# Tuning a minibinder against a Chitinophaga SCP2 domain-containing protein

Target sequence: MTKTLYYPFMDTLMYAFPPTFKDVPANEGTVVSMIITTDIGGRWNIIRDVHNWTLDKQPDIRADASITLDPVTAWKLFSKSWHLADVTDKVTINGNVQLGEQALKMVSVMA

Starting binder: RSRRRLEELEEEFLRVFREASRRLEAARNLEEYLENLEASARRNFRLLRKYFELEQGDDEYLQDLIDKNGERFIKFIRKLQ

Nothing here was measured: all structures and effects on binding are a model's predictions.

## 1. What does Asn44Gln/Leu48Trp/Tyr51Gly do to the starting binder?

Result: Predicted affinity is essentially unchanged, so the starting design remains the current lead. In the binder's second helix, Gln44 preserves the hydrogen bond to target Thr12, and the larger Trp48 extends its packing from target Phe9 to Met1, Leu5 and Trp75. Gly51, lacking a side chain, gives up most of tyrosine's contact with target Thr4 and Leu5. Gains and losses may cancel.

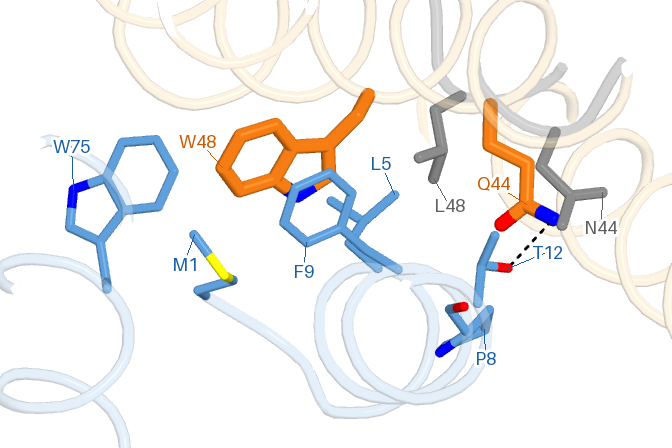
Leu48Trp and Asn44Gln near target Leu5, Phe9, Thr12 and Trp75, with old side chains gray, new ones orange and target residues blue. These views use one predicted model apiece and draw its polar contacts as dashes; a bond that most other predictions lack is treated as absent in the text.

## 2. How does Leu37Ile compare?

Result: The mutant is predicted to bind about as tightly and is set aside. Leucine in this second-helix position rests against target Tyr15 and Ala16, while isoleucine, which branches nearer the backbone, keeps only Tyr15. Small packing gains elsewhere may compensate.

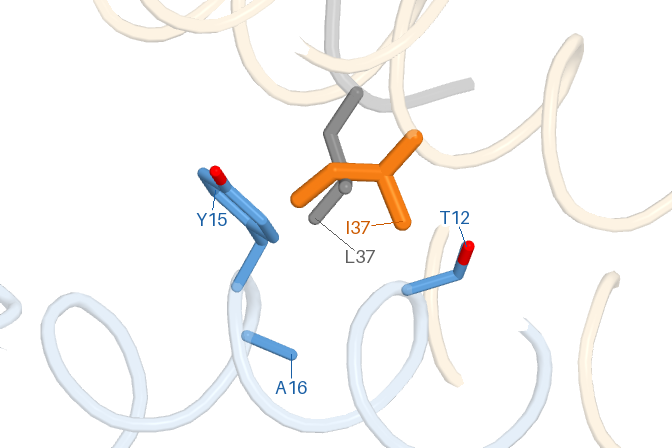
Leu37Ile with target Thr12, Tyr15 and Ala16.

## 3. What happens with Gln81Tyr?

Result: Predicted affinity holds steady, and the current lead stays. Both side chains at the binder's C-terminus only graze target Lys22, so the aromatic ring apparently finds little to lie against.

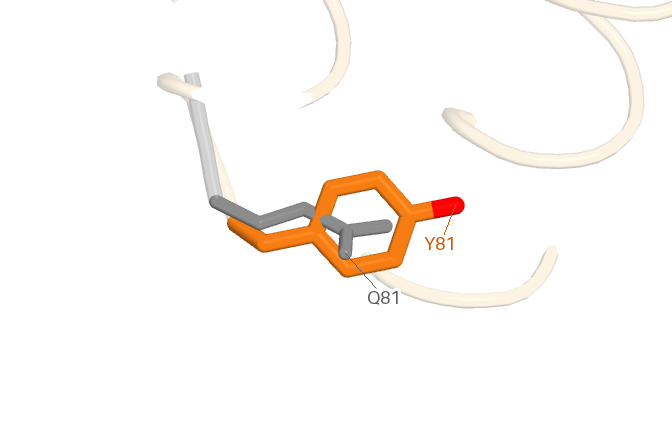
Gln81Tyr, with no target residue close enough to be drawn.

## 4. What is the effect of Tyr33Ala/Phe52Glu/Gln81Arg?

Result: Predicted affinity falls, and the mutant is dropped. The model cannot place it reliably, so only the old contacts offer clues. In the binder's second helix, Tyr33 hydrogen-bonds to the backbone of target Tyr15 and lies against Pro19, neither of which alanine is likely to match. Glu52 puts a charge where phenylalanine met target Leu5, and Arg81 alters the terminus. No single substitution can be blamed.

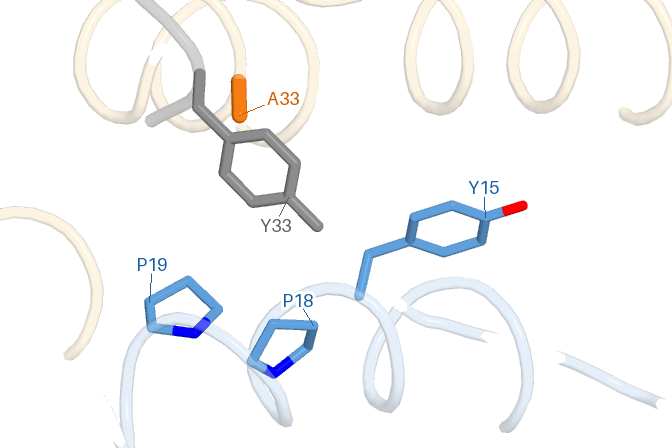
Tyr33Ala with target Tyr15, Pro18 and Pro19.

## 5. How does Leu65Asp fare?

Result: This mutant is predicted to bind much more tightly and becomes the current lead. Leucine in the third helix leaned on target Trp75, whereas aspartate just brushes target Ser81. The pose shifts, and binder Leu37, Phe45 and Leu48 pick up target Thr12, Leu13 and Trp75 respectively, while binder Phe13 and Phe76 each lose a contact. Replacing the greasy side chain with a small polar one may let the second helix settle more snugly.

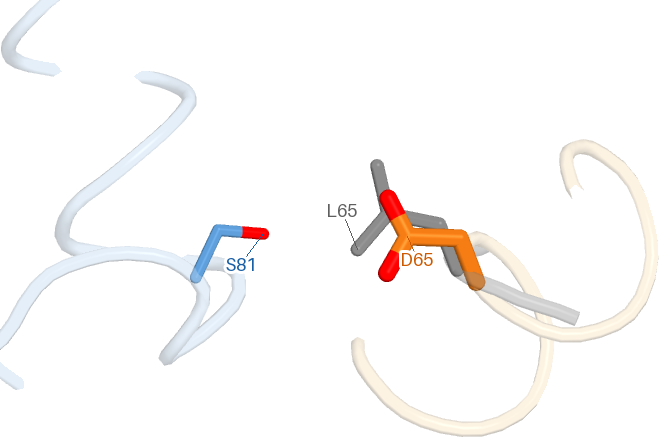
Leu65Asp beside target Ser81, with the old binder laid onto the new pose.

## 6. What follows from Tyr33Arg?

Result: Predicted affinity falls sharply, so tyrosine stays. Its ring covers target Tyr15 and Pro19 while it hydrogen-bonds to the Tyr15 backbone. With arginine, no dependable pose emerges. A flexible, charged chain can donate hydrogen bonds, but is probably a poor substitute for a flat ring on this largely nonpolar surface.

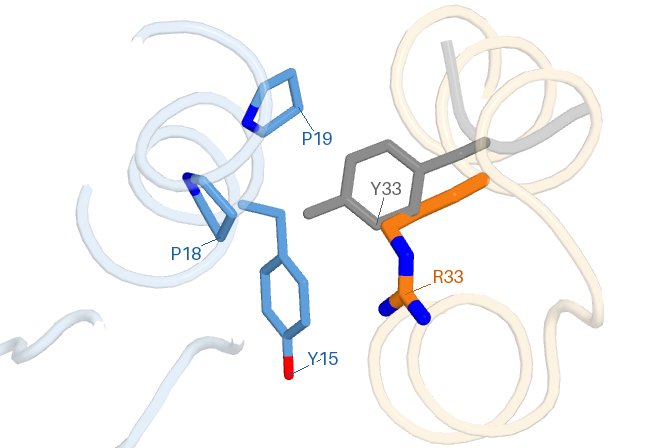
Tyr33Arg with target Tyr15, Pro18 and Pro19.

## 7. What does Phe17Tyr change?

Result: Predicted affinity rises, and this mutant takes over as the current lead. The first-helix ring still sits against target Pro8 and Asp11, and the added hydroxyl allows a hydrogen bond to Asp11. That bond plausibly explains the gain, which comes despite binder Leu37 losing touch with target Thr12.

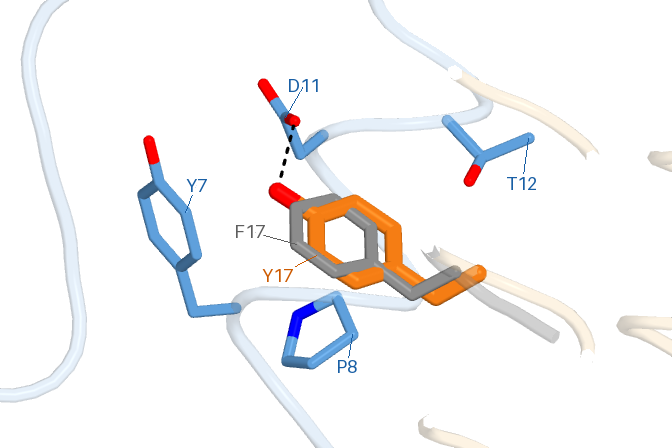
Phe17Tyr with target Tyr7, Pro8, Asp11 and Thr12.

## 8. How does Ser21Lys affect binding?

Result: There is no appreciable predicted change, and serine is retained. In the current lead, this first-helix residue only skims target Asp11 and Tyr15. Lysine brings its positive charge near target Lys57, an unpromising pairing whose cost may be softened by surrounding water.

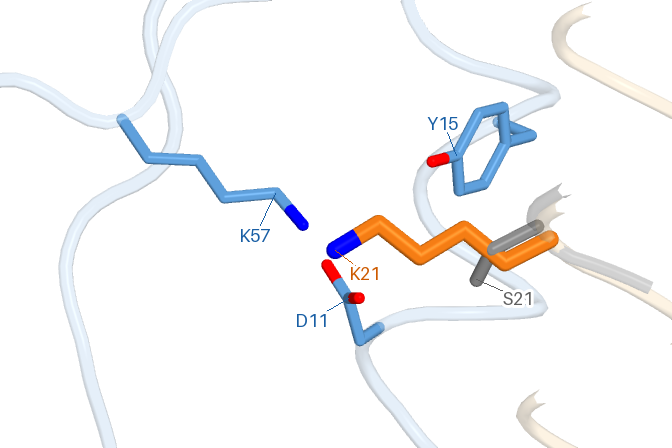
Ser21Lys with target Asp11, Tyr15 and Lys57.

## 9. What comes of Asn44Leu/Lys68Arg/Phe73Tyr?

Result: The mutant is predicted to bind more tightly, and all three substitutions are carried forward. Leu44 gives up asparagine's hydrogen bond to the backbone of target Phe9 but offers a nonpolar surface to Phe9 and Thr12. In the third helix, Tyr73 keeps target Leu13 and Ala16, loses Met110, and adds a hydrogen bond to the Leu13 backbone. Binder position 68 has no lasting contact before or after.

Elsewhere, binder Glu10, Leu14 and Leu37 gain packing on target Leu5, Pro8 and Thr12 respectively. Positions 44 and 73 are the likelier contributors, though neither is tested alone.

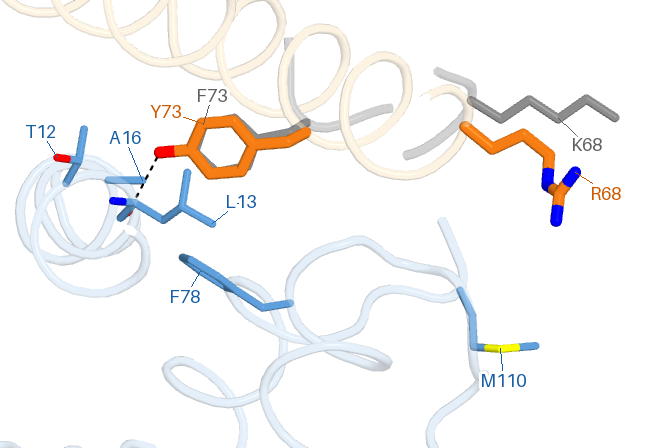
Phe73Tyr and Lys68Arg, shown with target Leu13, Ala16 and Met110.

## 10. Where does Tyr17Leu take the design?

Result: Much weaker binding is predicted, and the substitution is rejected. Leucine still reaches target Pro8 but loses both the packing and the hydrogen bond with Asp11. Binder Glu25 also leaves target Tyr15, and binder Arg72 loses its bond to the backbone of target Lys80. Since phenylalanine did reach Asp11, the ring probably matters as well as the hydroxyl.

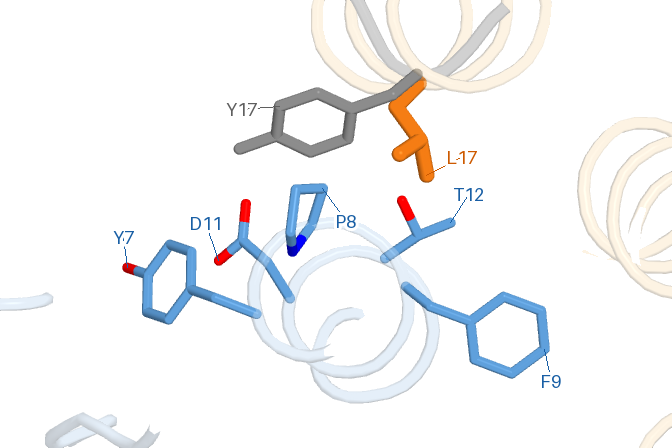
Tyr17Leu with target Pro8, Phe9 and Asp11.

## 11. What about Tyr61Glu?

Result: Predicted affinity stays level, and the current lead is kept. Neither residue at this third-helix position touches the target consistently, which may be why exchanging a ring for a charge matters so little.

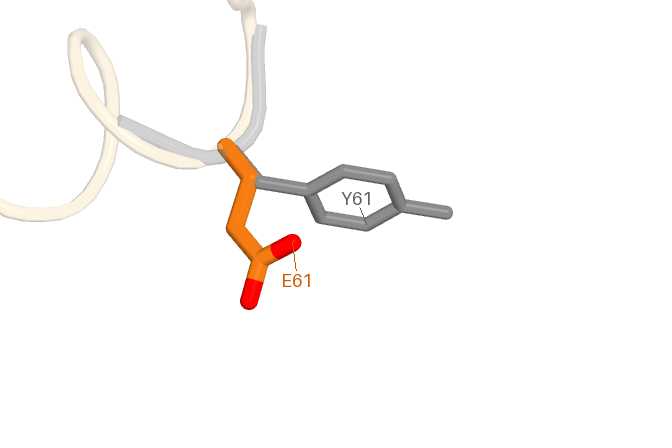
Tyr61Glu, with no target residue near enough to show.

## 12. How does Ser21Thr perform?

Result: The mutant is predicted to bind much like the current lead and is not adopted. Threonine adds a methyl group but, like serine, hardly meets target Tyr15. Binder Glu25 loses its packing on that residue without evident cost.

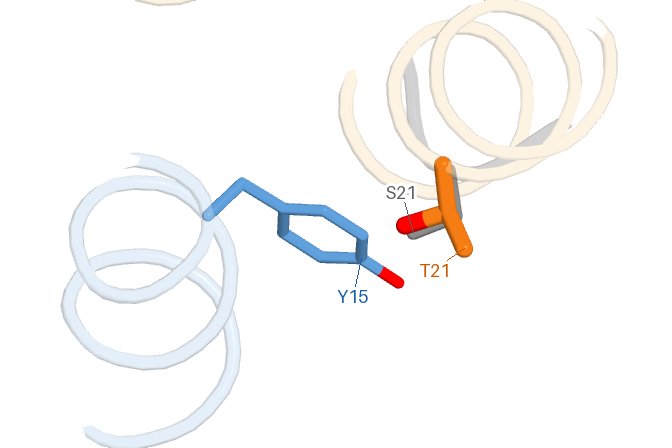
Ser21Thr beside target Tyr15.

## 13. What does Leu30Gln/Tyr33Lys/Tyr73Phe do?

Result: It is predicted to bind more weakly and is discarded. Gln30, in the second helix, makes firmer contact with target Pro19 than leucine did, but Lys33 keeps none of tyrosine's hold on target Tyr15 and Pro19. Phe73 still covers target Leu13 and Ala16, without the backbone hydrogen bond. The arginine mutant makes position 33 a strong suspect, although position 73 may contribute.

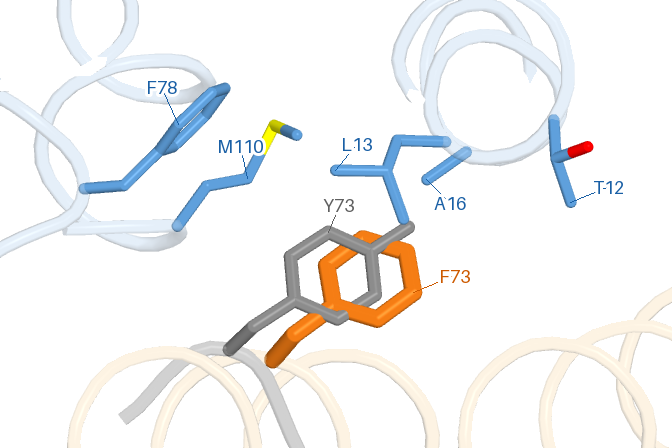
Tyr73Phe with target Leu13, Ala16 and Met110.

## 14. What is the outcome of Leu37Met?

Result: Predicted affinity falls, so leucine remains. Methionine holds on to target Tyr15 and Ala16 but misses Thr12. That loss is an incomplete explanation, since the contact also vanished with Phe17Tyr. Leucine and isoleucine are both branched and may fit here better than a long, flexible chain.

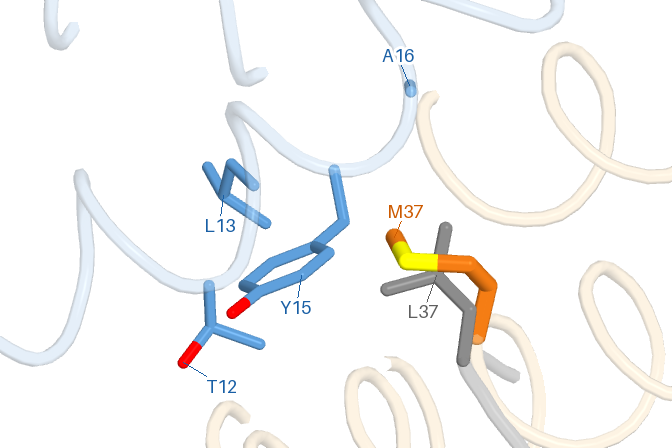
Leu37Met with target Thr12, Tyr15 and Ala16.

## 15. How does Glu10Asn/Tyr51Asn/Lys79Glu behave?

Result: Predicted affinity scarcely moves, and the mutant is passed over. Binder Asn10 loses target Thr4, but both new asparagines still touch Leu5, suggesting that this edge accepts smaller polar residues. Glu79, in the third helix, gives up only a glancing contact with target Ala111. Around target Lys80, binder Arg72 loses its hydrogen bond, while binder Arg68 moves in despite the like charge.

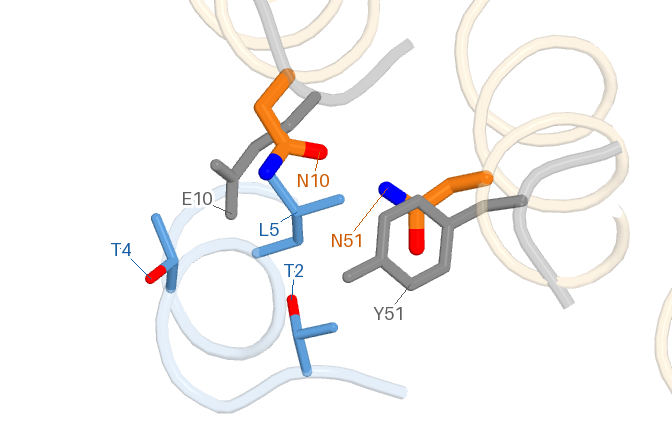
Glu10Asn and Tyr51Asn with target Thr2, Thr4 and Leu5.

## 16. What does Phe52Asn/Asp65Ser/Arg72Ala yield?

Result: Binding is predicted to be about the same, and the current lead stands. Asn52 loses phenylalanine's contact with target Met1. By this stage binder Asp65 forms a salt bridge with target Lys76 and a hydrogen bond to Ser81, and serine keeps neither. Ala72 loses the bond to the backbone of target Lys80 but packs against Lys80 and Met110. The contacts do not explain why so many losses are tolerated, but they hint that the benefit of Leu65Asp comes more from removing leucine than from adding a charge.

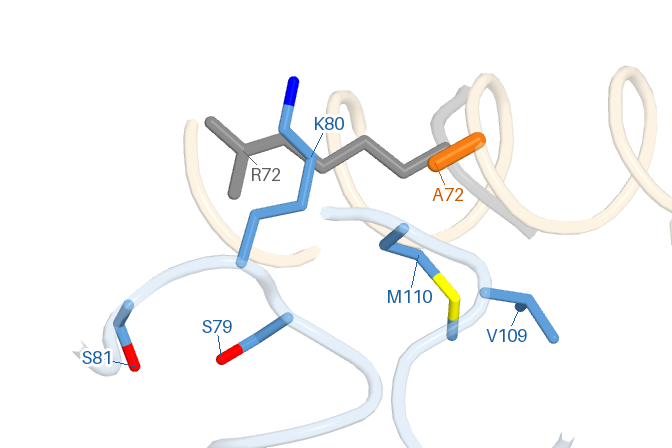
Arg72Ala with target Ser79, Lys80, Ser81 and Met110.

## What does this target want from a binder?

The best design combines Phe17Tyr/Asn44Leu/Leu65Asp/Lys68Arg/Phe73Tyr. It has a confidently modelled interface and is predicted to bind much more tightly than the starting binder.

Final binder: RSRRRLEELEEEFLRVYREASRRLEAARNLEEYLENLEASARRLFRLLRKYFELEQGDDEYLQDDIDRNGERYIKFIRKLQ

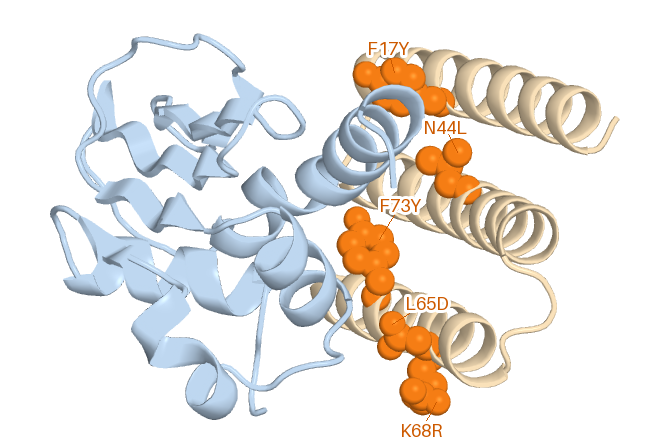
The final complex, with the target pale blue, the binder pale orange and side chains that differ from the start as orange spheres.

The predictions favor a nonpolar core along the target's helical stretch from Phe9 to Ala16, supplied by binder Leu37, Leu44, Phe45 and Leu48. Around it they favor tyrosines that both pack and hydrogen-bond: binder Tyr17 to target Asp11, and binder Tyr33 to the backbone of target Tyr15. Binder Tyr73 does likewise at target Leu13, though its benefit, like that of Leu44, is never isolated.

At binder position 65, a small polar residue is preferred, with aspartate the best supported. The substitutions to avoid are leucine at 17 or 65, methionine at 37, and arginine, or probably any loss of the ring, at 33. Binder positions 21, 61 and 81 tolerate the single substitutions tried, with no predicted gain.